Engineer: The target is a bacterial transferase hexapeptide repeat protein, and the site is a patch of strands and adjoining loops.

Its sequence is: MTIPEKNIYPRTGDKHTVYLKDTITKPNISVGEYTMYHDFVNDPVDFEQNNVLYQYPINQDQLIIGKFCSIACGARFLFNSANHTLSSLSTYPFPLFFEEWGLNRDSVTDSWDNKGDIVVGNDVWIGYEAVVLAGVTIGDGAIIGTRALVTKDVAPYTIVGGVPAQPIRKRFSEQTIDALLAMKWWDWPKELIAKNIDAIQNGSLERLRQITG

The starting minibinder is: SKEERDEEYERLADEGLEKLAELEEEEDLSEEVRERVRRFMKHLRIARFALRVGAPDESVQQILQRFFDAIKGAPDEALKDLDSIKHEFEGGF

Folding the sequences together gives this model.
Amino acid sequence: MTIPEKNIYPRTGDKHTVYLKDTITKPNISVGEYTMYHDFVNDPVDFEQNNVLYQYPINQDQLIIGKFCSIACGARFLFNSANHTLSSLSTYPFPLFFEEWGLNRDSVTDSWDNKGDIVVGNDVWIGYEAVVLAGVTIGDGAIIGTRALVTKDVAPYTIVGGVPAQPIRKRFSEQTIDALLAMKWWDWPKELIAKNIDAIQNGSLERLRQITG
Amino acid sequence: SKEERDEEYERLADEGLEKLAELEEEEDLSEEVRERVRRFMKHLRIARFALRVGAPDESVQQILQRFFDAIKGAPDEALKDLDSIKHEFEGGF
């Protein structure tokens, strides 16, 4: 049995699929092991430029993605500089143009609301051209539907879809979800994962519990 | 080492989350304060997750700073214990 060796192109001859972690150069983006990104429109190596939008250093907001996620072509993460301040009587960003309007350079951050980081858990599937907004946390094992607009947190093992995205259903019973979240197979040594792929994909919770004893 | 430090910070995050969960369940909190506690818990969970995925120290510190900033505007006496959580994290960065 061959244990997978990590490299940027996990599939021979396929430059449309990368292990996303190995393409990241920015300090405010963190990606867990084996998370894959597929892009048939742009070079997936350019994920930081094409798919992570409005993430500017002044906000220090973070994109954190866990292990074993599957991210489809064109998924986008829209960070805080995309948000205009809602409590102002005008959404026009006068402070952004502080030179022209005679404002203090330090007021530039008054132009937008800071809703925080975007966090994607482990074993999450993000569908084709889905959009995730600032401040959202997506729980382990969630599925984000094609072209969904995710405006609120998504609970673990929940399927959401639509604009704005709404819960469709849980993937499994509450008992199974609780067991998977406690088991955290994505944190097992890779040899244990490799040895037990059939149980993870086609097996039952009972088989997986026997592996961890 | 970095690994030992990250493990200790993960333990501190777990302890902080336990304290915040107890606070969230107190009957005398206004819903405004209770929602603020939920936001504190979210920041701390994000920091814990960042540690687990091996995020750079600067990134973890920036996430924790948002937690610290969120609690500085909380004048409620029920939230005074949050300063002890903040103090425990500050020594490592």
């Amino acid at each position: 049995m061959t244990i997978p060796e990590k490299n940027i192109y996990p599939r021979t001859g396929d430059k449309h699929t990368v292990y996303l972690k190995d393409t990241i150069t920015k300090p405010n983006i963190s990606v867990g092991e084996y998370t894959m990104y597929h892009d048939f429109v742009n070079d997936p190596v350019d994920f930081e430029q094409n798919n992570v939008l409005y993430q500017y250093p002044i906000n220090q907001d973070q994109l954190i993605i866990g292990k074993f996620c599957s991210i489809a072509c064109g998924a986008r993460f829209l960070f805080n500089s995309a948000n205009h301040t809602l409590s102002s009587l005008s959404t026009y960003p006068f402070p952004l143009f502080f030179e022209e309007w005679g404002l203090n350079r330090d007021s530039v951050t008054d132009s937008w609301d800071n809703k925080g980081d975007i966090v994607v858990g482990n074993d999450v599937w993000i569908g084709y051209e889905a959009v995730v907004l600032a401040g959202v946390t997506i729980g382990d094992g969630a599925i984000i539907g094609t072209r969904a607009l995710v405006t609120k947190d998504v609970a673990p093992y929940t399927i959401v879809g639509g604009v704005p995205a709404q819960p469709i259903r849980k993937r499994f019973s509450e008992q199974t979800i609780d067991a998977l979240l406690a088991m955290k197979w994505w944190d097992w040594p890779k040899e244990l994962i490799a040895k037990n792929i059939d149980a993870i994909q086609n097996g039952s919770l009972e088989r997986l519990r026997q592996i961890t004893g | 080492s970095k690994e030992e430090r990250d493990e200790e910070y993960e333990r501190l995050a777990d302890e902080g989350l336990e304290k915040l969960a107890e606070l969230e369940e107190e009957e005398d909190l206004s819903e405004e304060v209770r929602e603020r506690v939920r936001r504190f818990m979210k920041h701390l969970r994000i920091a814990r997750f960042a540690l687990r995925v091996g995020a750079p120290d600067e990134s973890v510190q920036q996430i924790l700073q948002r937690f610290f900033d969120a609690i500085k505007g909380a004048p409620d006496e029920a939230l005074k214990d949050l300063d002890s959580i903040k103090h425990e994290f500050e020594g490592g960065f």

Analyst: Binder helices 2 and 3 cover a hydrophobic patch around target Ile64 and Val119 and a polar rim including target Gln60, Gln62 and Asp117. All structures and outcomes here are computed, not measured.

Engineer: Does the first trial, I46L, R52M and Q62D, push predicted affinity up or down?

Analyst: Down, sharply. In the starting design, our reference, binder Ile46 rests on target Val119, binder Arg52 grazes target Lys184, and binder Gln62 hydrogen-bonds to target Gln62. Aspartate may be too short for that bond, but the variant has no reliable pose to check.

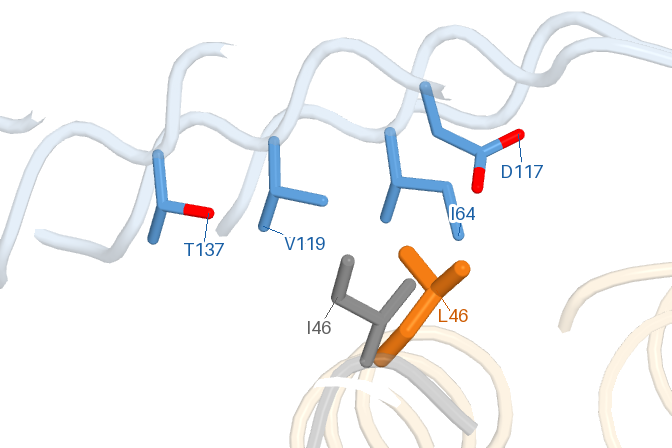
I46L near target Ile64 and Val119, with the old side chain gray, the new one orange and target residues blue. Each close-up shows one of several predicted models, with close polar atoms joined by dashes; the discussion ignores those that don't recur across predictions.

Engineer: What is your verdict on F49V, A55I and Q62G: help, hindrance or neither?

Analyst: A large predicted hindrance. Binder Phe49 spans target Ile64 to Gly66 and Val119 to Asn122, while binder Ala55 skims target Ser30. Valine covers less surface, isoleucine adds bulk, and glycine removes a hydrogen-bonding side chain. Any could explain the uncertain placement.

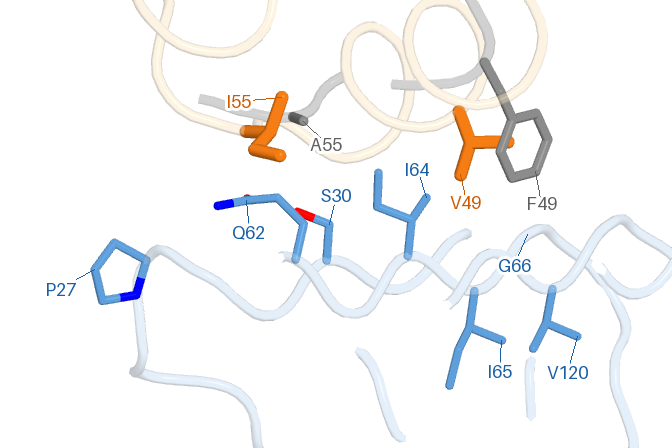
F49V and A55I near target Ser30, Ile64 and Gly66.

Engineer: Will the target be bound less tightly after I46K, S59A and Q62Y?

Analyst: Yes, less tightly, the prediction says. Binder Lys46 hydrogen-bonds to the backbone of target Asp117 and Gly135. However, binder Ser59's bonds to target Pro27 and Gln62 disappear, as does binder Gln62's bond. The pose shifts, drawing binder Phe49 off target Ile64 and Gly66.

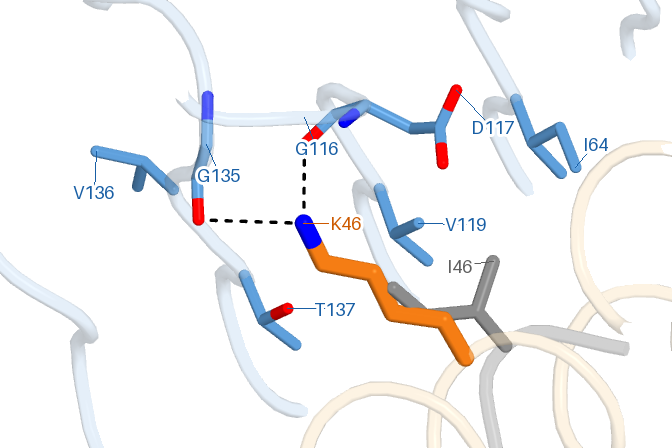
I46K near target Asp117, Val119 and Gly135.

Engineer: Is the I46W, V53R and S59G variant an improvement over the reference?

Analyst: No, a long step backward in modelled binding, with no dependable pose. Binder Ile46 lies against target Val119, and binder Val53 lightly meets target Ile64 and its surroundings. Tryptophan and arginine may be too large there.

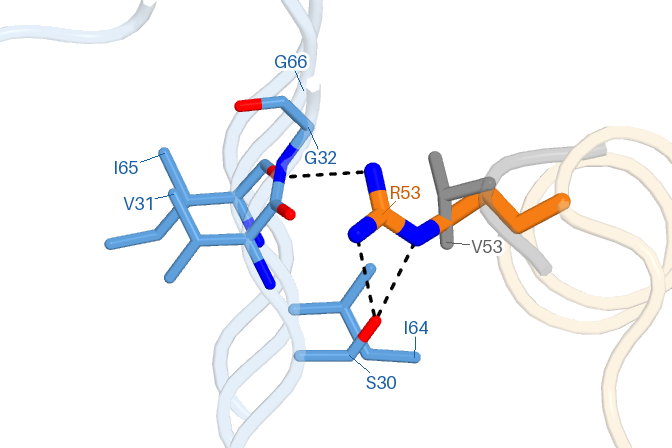
V53R near target Ser30, Val31 and Ile64.

Engineer: Which way do F49M, V53L and R66N move expected affinity?

Analyst: Far down, and the binder cannot be placed confidently. Binder Arg66 normally forms a salt bridge with target Asp117 and bonds to the backbone of target Gln60. Short, neutral asparagine probably cannot replace it, though the two hydrophobic substitutions may also contribute.

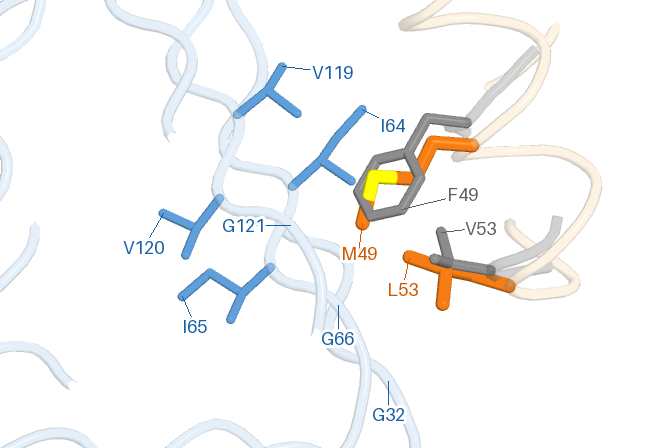
F49M and V53L near target Ile64, Gly66 and Val119.

Engineer: Do S30P, K42R and I46R help or hinder?

Analyst: They greatly hinder predicted binding. Binder Ser30 has no stable target contact, while binder Lys42 pairs with target Asp153. Arginine keeps that charge, but at binder position 46 it brings charge beside hydrophobic target Val119. Lysine there retains a pose, so charge alone hardly explains why this variant lacks one.

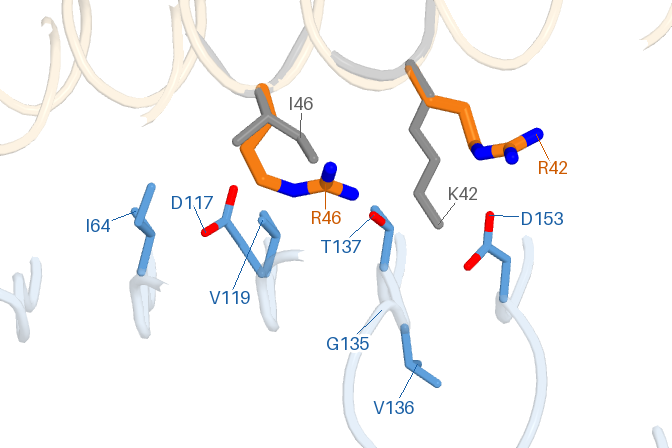
I46R and K42R, laid onto the reference pose, near target Val119 and Asp153.

Engineer: Do D14T, K42R and F49Y loosen binding?

Analyst: Yes, considerably, as modelled. Binder Asp14 makes no consistent target contact. Tyrosine adds a hydroxyl to the binder ring lying across target Ile64 and Val119, which could be costly to bury. Without a trustworthy pose, that remains a guess.

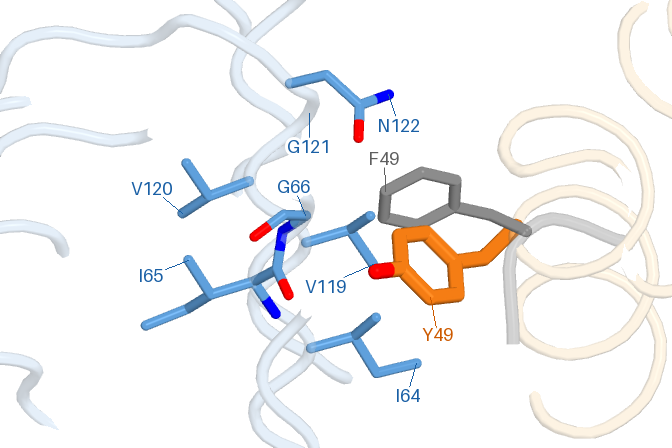
F49Y near target Ile64, Val119 and Asn122.

Engineer: Do F49D, Q62Y and R66N improve on the reference?

Analyst: No, they are a major computed setback, leaving the pose unresolved. Aspartate puts a charge where binder Phe49 covers hydrophobic surface, while the other substitutions replace the binder's partners for target Gln62 and Asp117. Both parts of the site probably suffer.

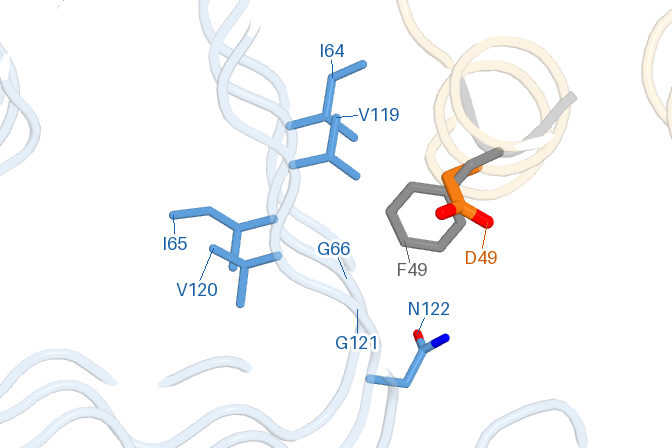
F49D near target Ile64, Ile65 and Val119.

Engineer: Do F49A, P56K and S59G send predicted affinity up or down?

Analyst: Up, and this becomes the reference. Binder Ala49 keeps only target Ile64 from the ring's broad footprint, and binder Gly59 gives up serine's hydrogen bonds. But binder Lys56 settles against target Thr25 and Pro27, a loop the proline only brushes. Binder Ala50 reaches target Ile64, and binder Val53 gains a backbone hydrogen bond to target Lys21.

Binder Ile46 also moves from target Val119 to Asp117, while the salt bridge to target Asp153 and the bond to target Gln60's backbone go. Removing the ring may let the helix sit closer, though this trial doesn't isolate that.

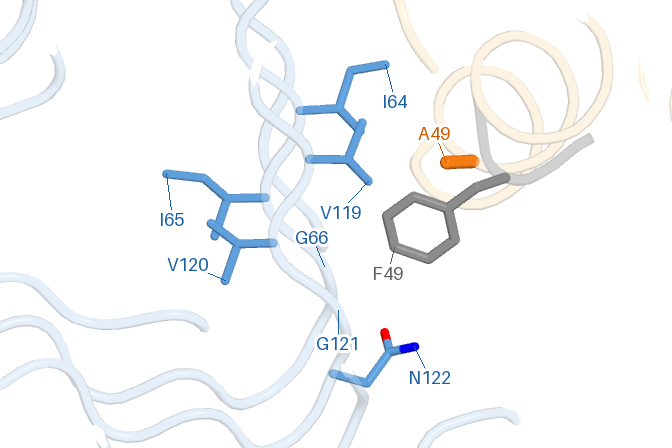
F49A near target Ile64, Gly66 and Val119.

Engineer: What is your verdict on K42R, Q62M and I63A?

Analyst: A hindrance, by prediction. Binder Met62 touches target Pro27 and Gln60 but loses glutamine's hydrogen bond to target Gln62. Binder Ala63 scarcely reaches that same residue, which isoleucine presses against, and binder Arg42 loses lysine's faint contact with target Gly135. A looser hold around target Gln62 is a plausible cause.

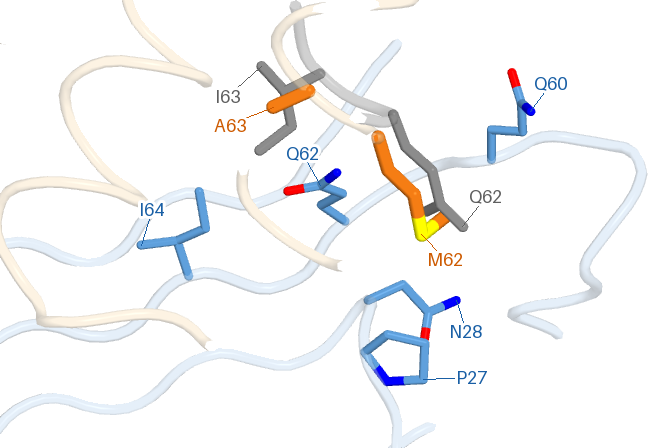
Q62M and I63A near target Pro27, Gln60 and Gln62.

Engineer: Is the target held less tightly after K42L, E58I and R66N?

Analyst: Yes, much less tightly in the prediction, with no settled pose. In the reference, binder Lys42 grazes target Gly135, binder Glu58 leans on target Pro27, and binder Arg66 pairs with target Asp117. All three lose their charge, and the missing salt bridge is a likely contributor.

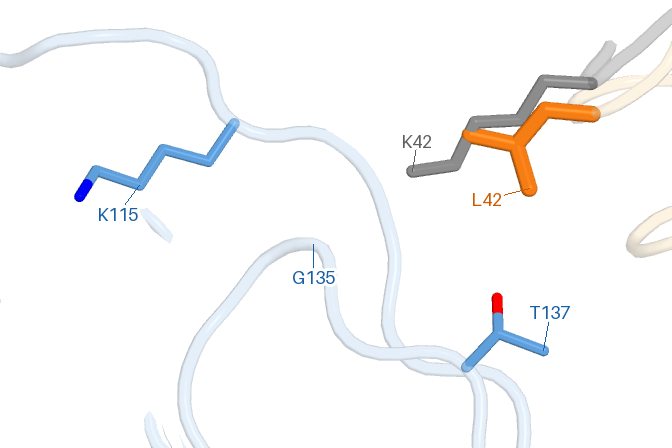
K42L, laid onto the reference pose, near target Lys115 and Gly135.

Engineer: Is the A49F, K56P and E58Q variant an improvement?

Analyst: No, a predicted step backward. Binder Phe49 regains broad coverage, and the salt bridge to target Asp153 returns. Yet binder Ala50 leaves target Ile64, binder Val53 loses its bond to target Lys21, and binder Pro56 and Gln58 only skim target Pro27. Broad contact by one side chain apparently can come at its neighbours' expense.

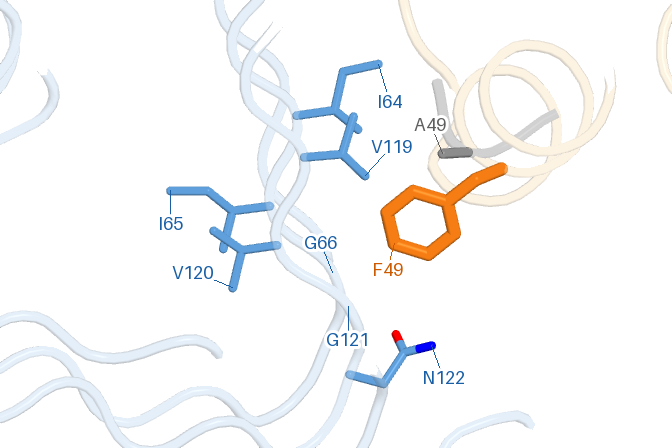
A49F near target Ile64, Gly66 and Val119.

Engineer: Do A50V, K56R and R66K raise or lower expected affinity?

Analyst: They lower it steeply, and no convincing pose emerges. Valine may crowd the spot where binder Ala50 meets target Ile64. The other substitutions keep their charge but alter reach and shape beside target Pro27 and Asp117. Chemically similar residues need not be interchangeable.

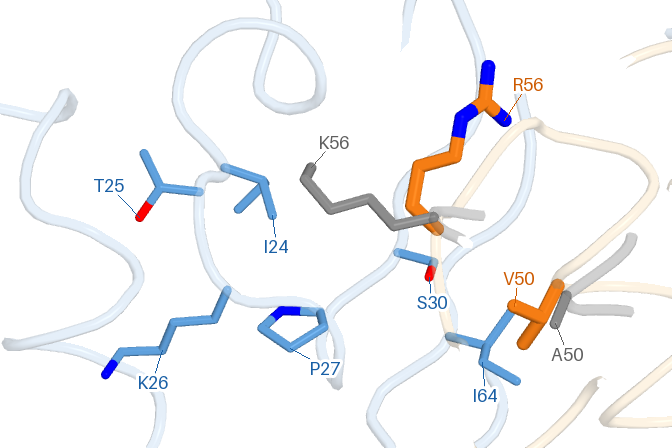
K56R and A50V, laid onto the reference pose, near target Thr25, Pro27 and Ile64.

Engineer: Are I46T, A47L and D76E a help, a hindrance or neither?

Analyst: A predicted help, and all three enter the reference. Where isoleucine only rests against target Asp117, binder Thr46 also hydrogen-bonds to it and touches target Gln62. A small hydroxyl-bearing side chain seems suited to this polar rim. Binder Lys42 gains a bond to target Lys115's backbone, while binder Lys56 slips off target Pro27. Binder positions 47 and 76 have no steady target contact before or after, though indirect effects remain possible.

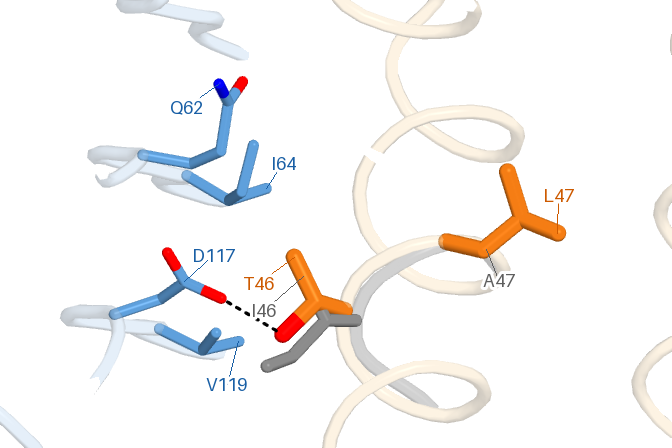
I46T and A47L near target Gln62 and Asp117.

Engineer: Will binding be weaker after T46H, G54Y and I63H?

Analyst: Yes, it is modelled as far weaker, with an uncertain pose. Histidines may fit poorly where binder Thr46 bonds to target Asp117 and binder Ile63 meets target Gln62. Tyrosine could also strain the loop at binder Gly54, beside target Lys21.

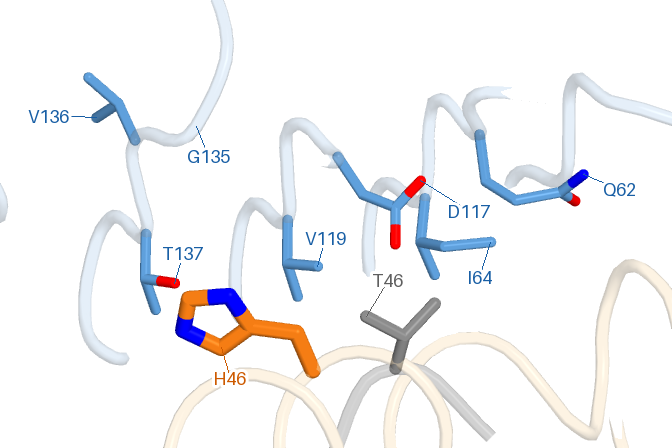
T46H, laid onto the reference pose, near target Gln62, Asp117 and Val119.

Engineer: Which design is best overall?

Analyst: The one carrying I46T, A47L, F49A, P56K, S59G and D76E. It is predicted to bind far better than the start, with a confidently modelled interface.

Its sequence is: SKEERDEEYERLADEGLEKLAELEEEEDLSEEVRERVRRFMKHLRTLRAALRVGAKDEGVQQILQRFFDAIKGAPEEALKDLDSIKHEFEGGF

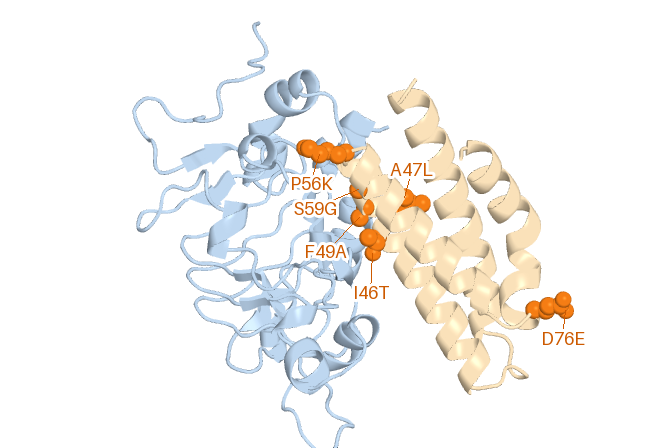
The final complex, with the target pale blue, the binder pale orange and side chains that differ from the start as orange spheres.

Engineer: What does this target want from a binder?

Analyst: The substitutions come in groups, so individual preferences are inferences. On binder helix 2, the predictions favor small Ala49 and Ala50 near target Ile64, compact polar Thr46 at target Asp117, hydrophobic Val53 against target Ser30 to Gly32, and Lys42 reaching the backbone of target Lys115 and Gly135.

On binder helix 3, they favor Glu58 against target Pro27, the Gln62 amide and hydrophobic Ile63 at target Gln62, and long, positive Arg66 pairing with target Asp117. They disfavor variants that put bulk at binder position 46, restore the ring at 49, or replace binder Gln62, Ile63 or Arg66.